Interviewer: The target is a Peptidase A2 domain-containing protein from Cyanophyceae, possibly just one domain of it: MGEVRVTVKLINATDEKLINRGLLNPNLLRVYETQALVDTGATHAVIPMNIVQLLGLKISGQQIAEFADSRQEVVGLTSSVIIQIEGLDTIQTALVTGSEVLIGQTVLEDLNLLVDCRGERLTLNSKTS

The starting design is a 63-residue minibinder: DKKFSELQDFLLAFLNDEQRKQFEEFLDDFAEASDDDDDDDDEFVYKFIKEFFKFFAKLLASQ

In silico complex, binder last:
């Protein structure tokens, strides 16, 4: 089976809130677009530190992350980030670790998306309400 | 509203790259301080405008 990768747009949720209130001009919105790896074995989204810094996200908590090799580490949690996939938005906190963006179960469930491993894509889950 | 937006554009046009990063830090600090307080929109807007002008007053004093 091949890896499933999807284009994601990461958006600073604080900037969006200020823009919606007329307090920040829209051209100042901090966003980052990249390819993310979809990992159904992960609960939370993962964002590398360099991308966290580019977006101006704060690190405000800690969580234990468990990796596929059963390794565990304590990692930071971001402030709120908007994750946009194929025009669908979800607001999440993400784990700060690794070298690439990972999309986990919380994003997939909130956006009602299924992973098609053989087609190497995400599809809309028409069976959930 | 549009008046504050025009003022914001005017003031930000004078910032260099480092001062622009300081403004971004101000945005982040304001948001973190107000996360737990989901008060009236008018109070939120007033607080931001007040802190915005404090930021620029401090910036001018550092020159």
């Amino acid at each position: 089976m091949g890896e499933v990768r999807v284009t994601v747009k990461l958006i600073n949720a604080t900037d969006e809130k200020l823009i919606n209130r007329g307090l920040l001009n829209p051209n100042l919105l901090r966003v980052y677009e990249t390819q993310a790896l979809v990992d159904t074995g992960a609960t939370h989204a993962v964002i590398p530190m360099n991308i966290v810094q580019l977006l101006g996200l704060k690190i405000s908590g800690q969580q234990i992350a468990e990796f596929a090799d059963s390794r565990q580490e304590v990692v930071g949690l971001t402030s709120s980030v908007i994750i946009q996939i194929e025009g669908l938005d979800t607001i999440q906190t993400a784990l700060v670790t690794g070298s690439e963006v990972l999309i986990g179960q919380t994003v997939l469930e909130d956006l009602n998306l299924l992973v098609d491993c053989r087609g190497e894509r995400l599809t809309l889950n028409s069976k959930t309400s | 509203d549009k008046k504050f937006s025009e003022l914001q554009d005017f003031l930000l046009a004078f910032l260099n790259d480092e001062q622009r990063k300081q403004f971004e830090e101000f945005l982040d600090d304001f948001a973190e301080a107000s996360d737990d307080d989901d008060d009236d929109d008018d109070e939120f807007v007033y607080k931001f405008i007040k802190e915005f002008f404090k930021f620029f007053a401090k910036l001018l004093a550092s020159q």

What does the site look like?

Designer: The target offers Thr14, Asp15, Lys17, Leu18, Arg21 and Leu28 on helices, and Asn12, Gly22, Leu23, Leu24, Asn25, Arg30, Gly56 and Lys58 in loops. The binder meets it with three helices, setting hydrophobic side chains against the leucines and acidic ones against the positive charges. Every structure and outcome here is computed rather than measured. Each variant is compared with the parent, meaning the best design so far.

Interviewer: Assuming Ser5→Leu were built, in the binder's first helix, would it beat the starting design?

Designer: Most likely yes, by prediction. Ser5 hydrogen-bonds to target Asn25. Leucine gives that up to rest against target Gly22, Leu23 and Leu24, while binder Asp1 gains a backbone hydrogen bond with Gly22. Covering this greasy loop appears to be worth more than the polar contact. This becomes the parent.

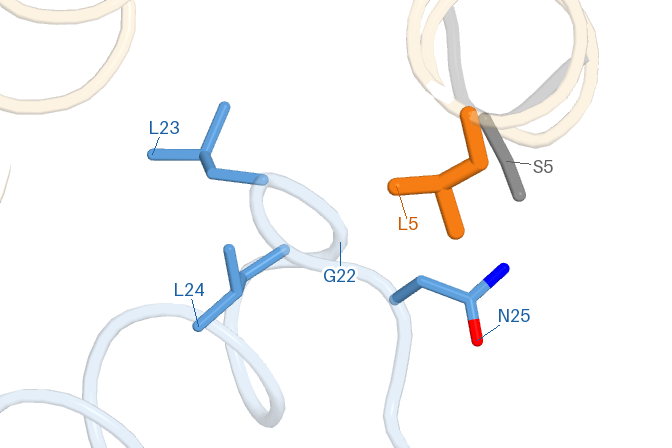
Ser5→Leu beside target Gly22, Leu23, Leu24 and Asn25, with the old side chain gray, the new one orange and target residues blue. Only one of the repeated predictions is pictured each time, with dashes for its possible hydrogen bonds; only those that persist from model to model count as bonds in the text.

Interviewer: Would Leu5→Asn make a stronger or a weaker candidate?

Designer: Weaker, the model suggests. Leucine's fit against the target loop gives way to a complex that cannot be placed reliably. With serine also behind leucine, this position seems to prefer a nonpolar side chain. Leu5 stays.

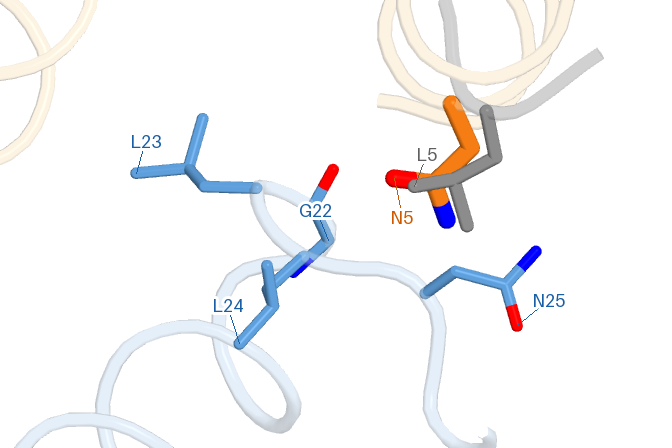
Leu5→Asn near target Gly22, Leu23, Leu24 and Asn25.

Interviewer: Rate Gln8→Asn, also in the first helix: helps, hurts or neutral?

Designer: It is predicted to hurt. Gln8 hydrogen-bonds to the backbone of target Leu23 and Asn25 and leans on Leu24. Asparagine retains only the Leu23 bond, and binder Asp1 lets go of target Gly22, although binder Asp9 picks up packing against Asn25. The amide is the same but one carbon shorter, so reach probably matters. Gln8 stays.

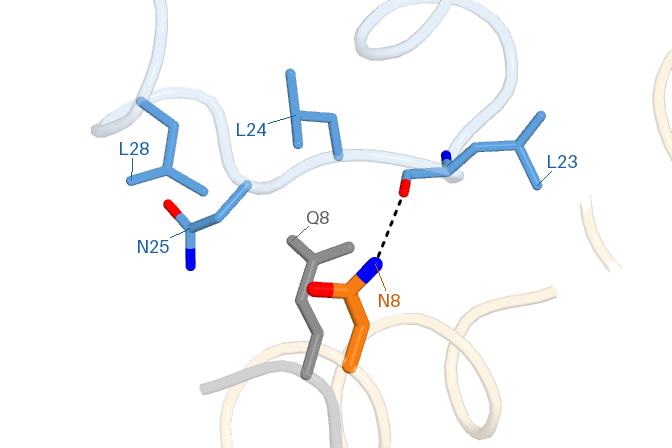
Gln8→Asn with target Leu23, Leu24, Asn25 and Leu28.

Interviewer: How should Leu27→Asn, in the second helix, rank against the parent?

Designer: Above it, in predicted binding. Leu27 touches target Leu24, whereas asparagine lies against target Leu18. Binder Glu24 gains packing and a salt bridge with target Arg30, while the Asp1 bond to target Gly22 and the Gln8 bond to target Asn25 disappear. A slight resettling of the helix may explain why a polar residue does better here. Asn27 is carried forward.

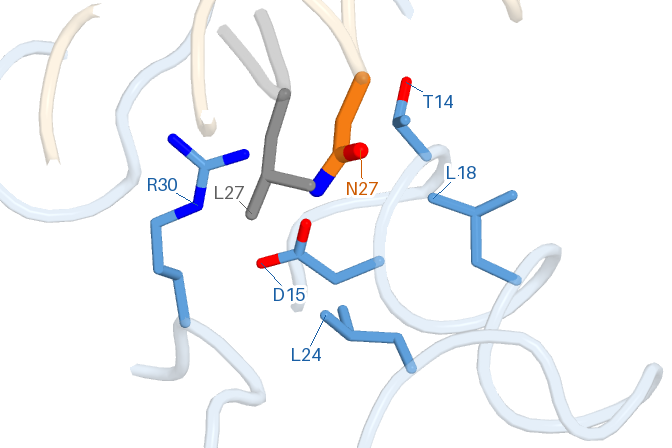
Leu27→Asn among target Thr14, Asp15, Leu18, Leu24 and Arg30.

Interviewer: If Phe48→Trp were made in the third helix, would the binder lose grip?

Designer: Yes, its predicted grip loosens greatly. Phe48 sits against target Leu18 and Leu23, and with tryptophan the model finds no convincing arrangement of the complex. The double ring may be too bulky for that space. Phe48 stays.

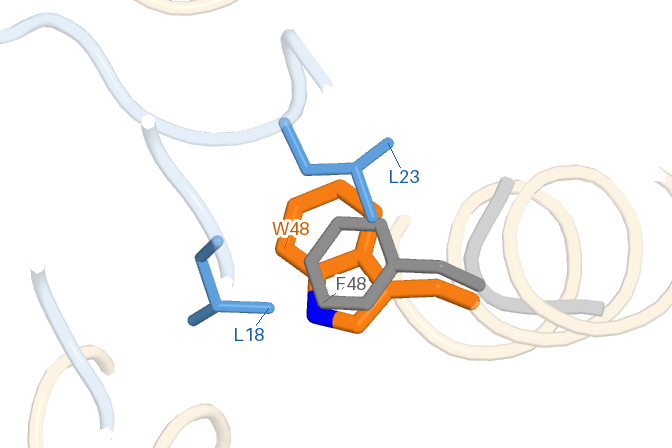
Phe48→Trp beside target Leu18 and Leu23.

Interviewer: Would Ala31→Leu, in the second helix, beat the parent?

Designer: Probably not; they are predicted to be even. Alanine touches target Thr14. Leucine extends to Lys17 and Leu18 as well, and binder Asp28 gains a hydrogen bond to Thr14. The contacts don't explain why that brings no advantage. The parent keeps Ala31.

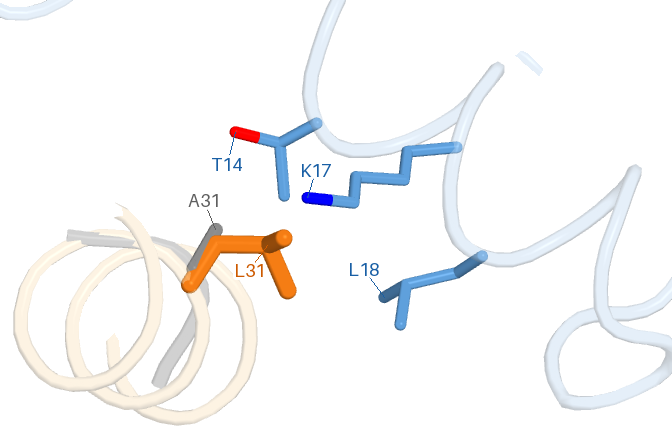
Ala31→Leu with target Thr14, Lys17 and Leu18.

Interviewer: Is Asp29→Asn/Phe48→Leu a stronger or a weaker candidate?

Designer: Far weaker, by prediction, with no dependable placement on the target. The second-helix edit removes the charge that pairs with target Lys58, and the third-helix edit removes the ring lying on target Leu18 and Leu23. Either or both could be responsible, and neither is kept.

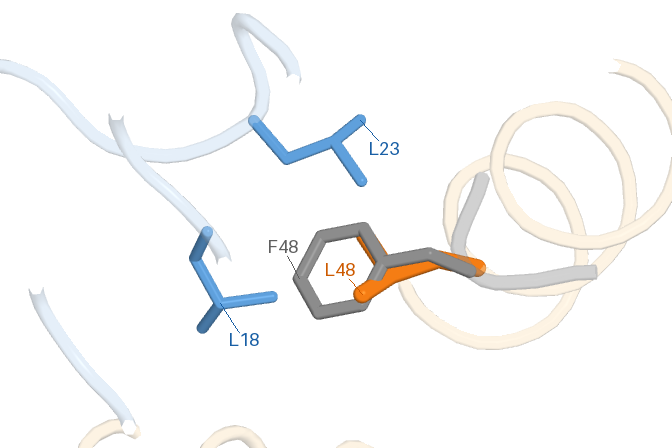
The Phe48→Leu edit of this pair, beside target Leu18 and Leu23.

Interviewer: Does Glu25→Ile, in the second helix, help, hurt or do neither?

Designer: It is computed to be neutral. Glu25 only grazes target Lys58, and isoleucine makes no lasting contact with the target. There seems to be little at stake at this position, and the parent is unchanged.

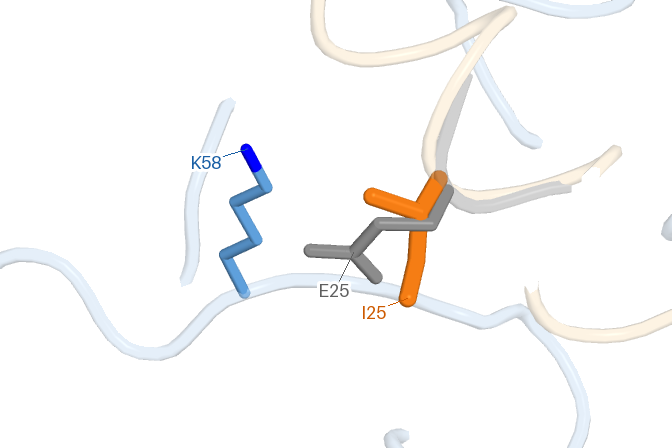
Glu25→Ile near target Lys58.

Interviewer: Where does its neighbour, Glu24→Tyr, rank?

Designer: Above the parent, the model says. Glutamate forms a salt bridge with target Arg30. Tyrosine still lies against that arginine and adds a hydrogen bond to the backbone of target Leu28. Binder Asp1 regains target Gly22, while Gln8 slips off target Leu24. An aromatic face suits arginine's flat guanidinium group, and together with the hydroxyl's reach it plausibly outweighs the lost charge pair. Tyr24 is carried forward.

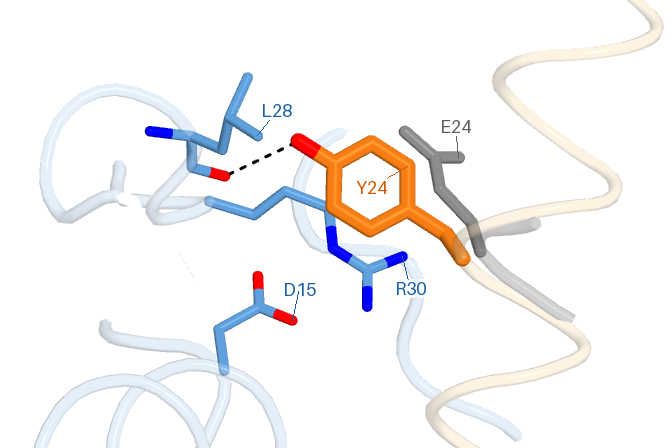
Glu24→Tyr with target Asp15, Leu28 and Arg30.

Interviewer: Would Val45→Ala, in the third helix, cost any grip?

Designer: No, the expected grip stays the same. Both side chains touch target Leu23, so a methyl group seems sufficient here. With nothing gained, the parent keeps Val45.

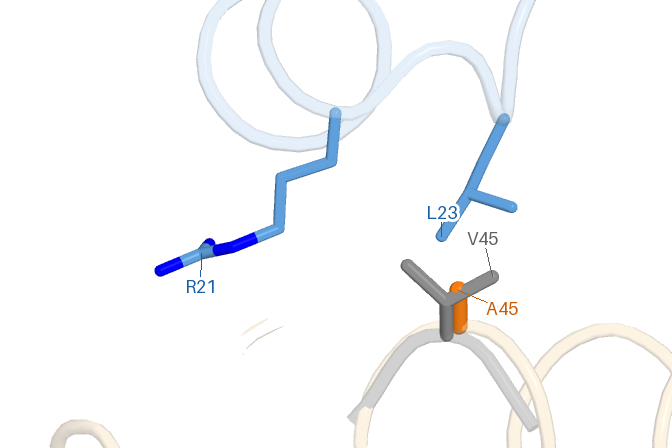
Val45→Ala near target Arg21 and Leu23.

Interviewer: If Phe44→Tyr were built next door, would it outdo the parent?

Designer: Probably not; the prediction has them even. Phe44 spans target Lys17, Leu18, Arg21 and Leu23, while tyrosine holds only the last two. Target Lys58 also trades its salt bridges with binder Asp29 and Glu32 for one with Asp28, which is no longer close to the like charge of target Asp15. These shifts may cancel out. Phe44 stays.

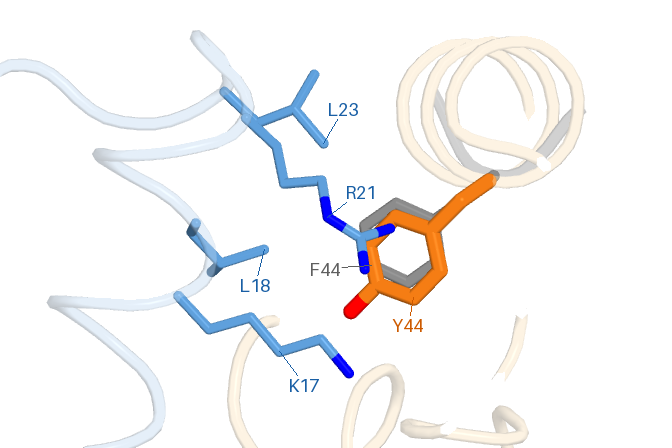
Phe44→Tyr with target Lys17, Leu18, Arg21 and Leu23.

Interviewer: Stronger or weaker with Glu32→Asp, in the second helix?

Designer: Neither; it looks equivalent in the model. Glu32 reaches target Lys58, and the shorter aspartate has no consistent partner. That salt bridge seems dispensable, perhaps because other binder acids lie near the same lysine. Glu32 stays.

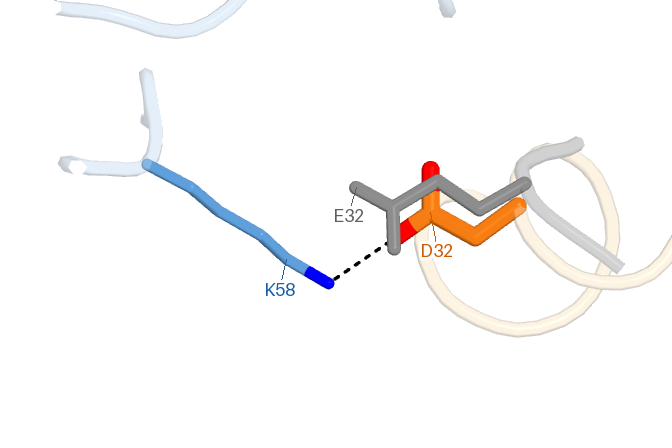
Glu32→Asp near target Lys58.

Interviewer: How do you rate Asp41→Ser, in the third helix?

Designer: Neutral, as predicted. Serine drops the salt bridge to target Arg21 and finds no stable replacement. Binder Asp29 and Glu32 also release target Lys58, and Asp1 releases target Gly22. Charge pairs exposed to water often contribute little, which could be the case here. The parent is unchanged.

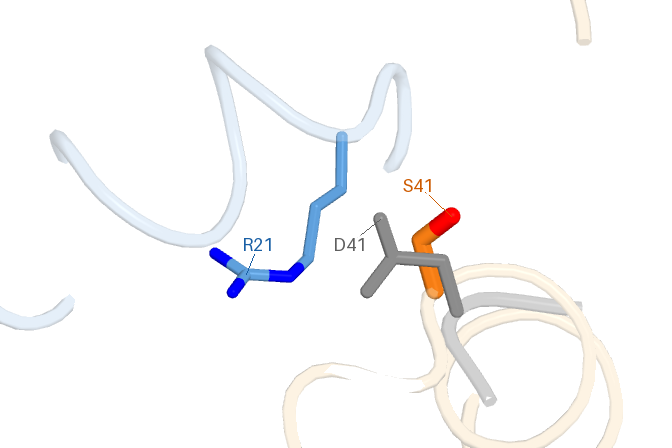
Asp41→Ser near target Arg21.

Interviewer: How should Phe48→Asn rank against the parent?

Designer: Below it, in computed binding. Asparagine still touches target Leu23 but loses Leu18, and binder Asp1 loses its bond to target Gly22. A small polar side chain presumably cannot cover both leucines as the ring does. Phe48 stays.

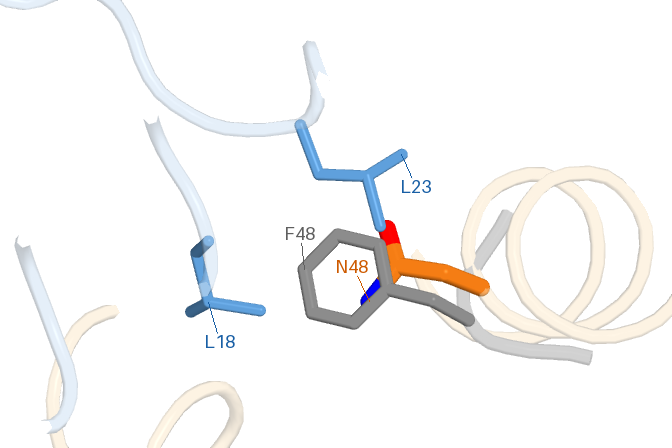
Phe48→Asn beside target Leu18 and Leu23.

Interviewer: Would the binder lose grip with Tyr24→His?

Designer: Yes, the modelled grip loosens. Histidine keeps a ring against target Arg30 but misses the backbone of target Leu28. That suggests a ring alone is not enough, and that tyrosine's length and hydroxyl matter. Tyr24 stays.

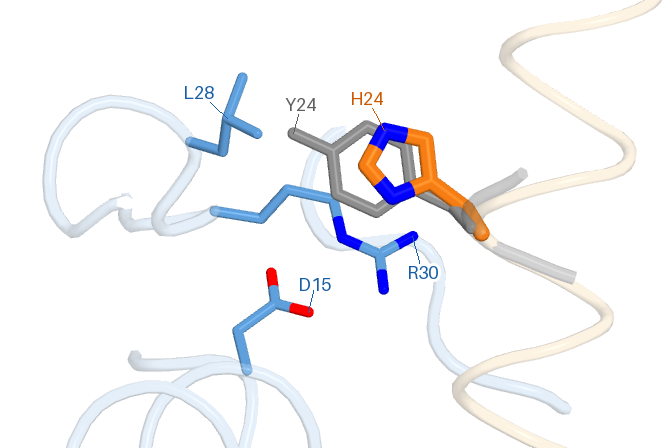
Tyr24→His with target Asp15, Leu28 and Arg30.

Interviewer: Would Leu12→Val, in the first helix, come out ahead?

Designer: Probably not; a tie is predicted. Leucine just brushes target Leu28, while valine settles against it, and binder Gln8 recovers target Leu24 and Asn25. However, binder Asp1 loses target Gly22, and target Lys58 switches from binder Asp29 and Glu32 to Asp28. The rearrangement brings no evident net benefit, so Leu12 stays.

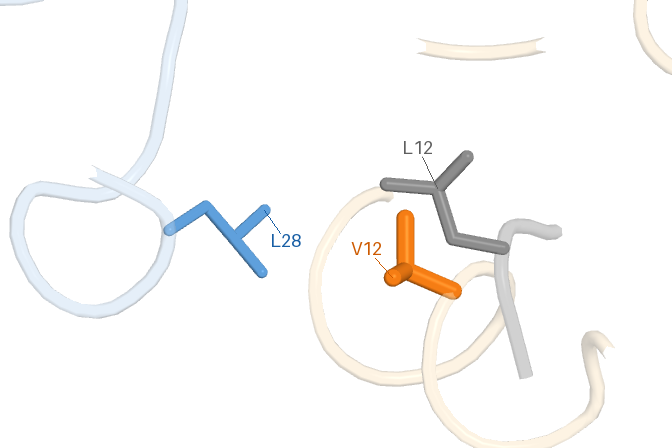
Leu12→Val beside target Leu28.

Interviewer: Would Ala31→Val/Asp35→Glu, both in the second helix, be stronger or weaker?

Designer: Stronger, according to the model. Valine keeps alanine's contact with target Thr14 and adds Leu18, and binder Asp28 gains a hydrogen bond to Thr14. Neither acid at position 35 engages the target consistently. Valine's compact branch may fit well, but leucine made similar contacts without a gain, and neither edit appears alone, so the credit belongs to the pair. Both are carried forward.

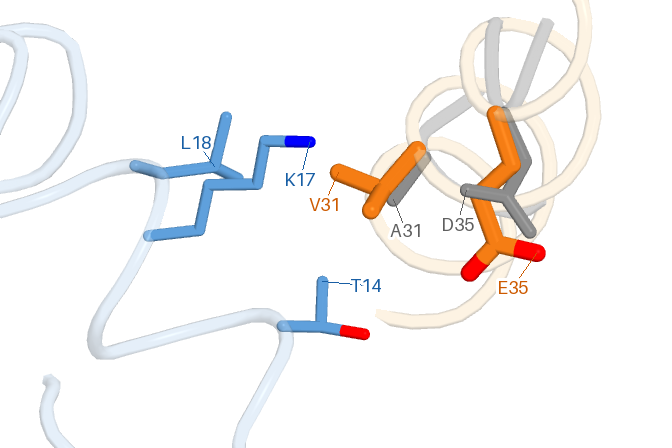
Ala31→Val/Asp35→Glu, shown with target Thr14, Lys17 and Leu18.

Interviewer: Rate Val45→Ala/Phe48→Tyr, in the third helix.

Designer: Neutral, by prediction. Alanine still touches target Leu23, and tyrosine covers target Leu18 and Leu23 as phenylalanine does. Since Val45→Ala alone was neutral on an earlier parent, position 48 probably tolerates a hydroxyl on its six-membered ring. Neither edit is kept.

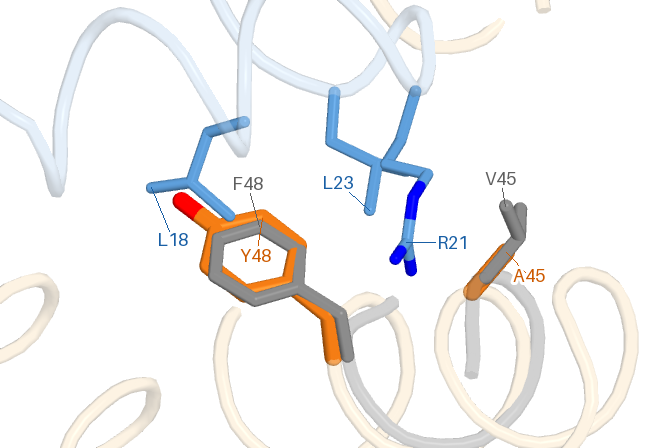
Val45→Ala/Phe48→Tyr with target Leu18, Arg21 and Leu23.

Interviewer: Which design is best overall?

Designer: The one carrying Ser5→Leu/Glu24→Tyr/Leu27→Asn/Ala31→Val/Asp35→Glu. It is predicted to bind far better than the start, with a confidently modelled interface. Its sequence is: DKKFLELQDFLLAFLNDEQRKQFYEFNDDFVEASEDDDDDDDEFVYKFIKEFFKFFAKLLASQ

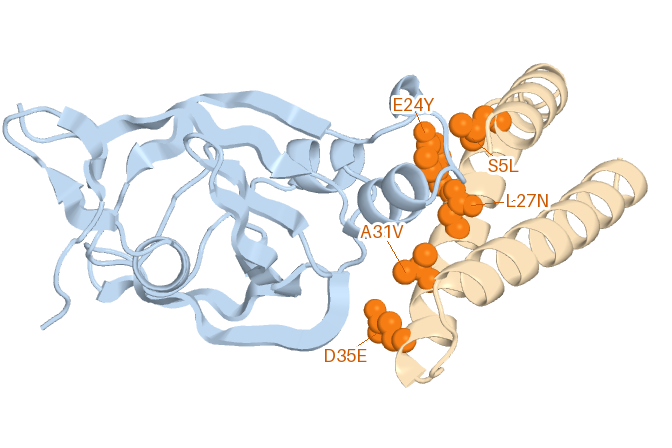
The whole final complex, with the target pale blue, the binder pale orange and side chains that differ from the start as orange spheres.

Interviewer: What does this target want from a binder?

Designer: The predictions favor hydrophobic cover for target Leu18, Leu23 and Leu24. That means leucine at binder position 5 and a phenylalanine-sized ring at 48, supported by Phe4, Phe23, Phe44 and Ile49, with valine or alanine at 45. They also favor glutamine at 8 to reach the target's loop backbone, and tyrosine at 24 to lie on target Arg30 while bonding to the Leu28 backbone. Near target Leu18, they prefer asparagine to leucine at 27, and valine at 31 when paired with glutamate at 35.

Binder acids complement target Arg21, Arg30 and Lys58, though the salt bridges from positions 32 and 41 look expendable. The edits to avoid, on these predictions, are a small polar residue at 5, a shorter amide at 8, histidine in place of Tyr24, tryptophan or asparagine at 48, and the combination Asp29→Asn/Phe48→Leu.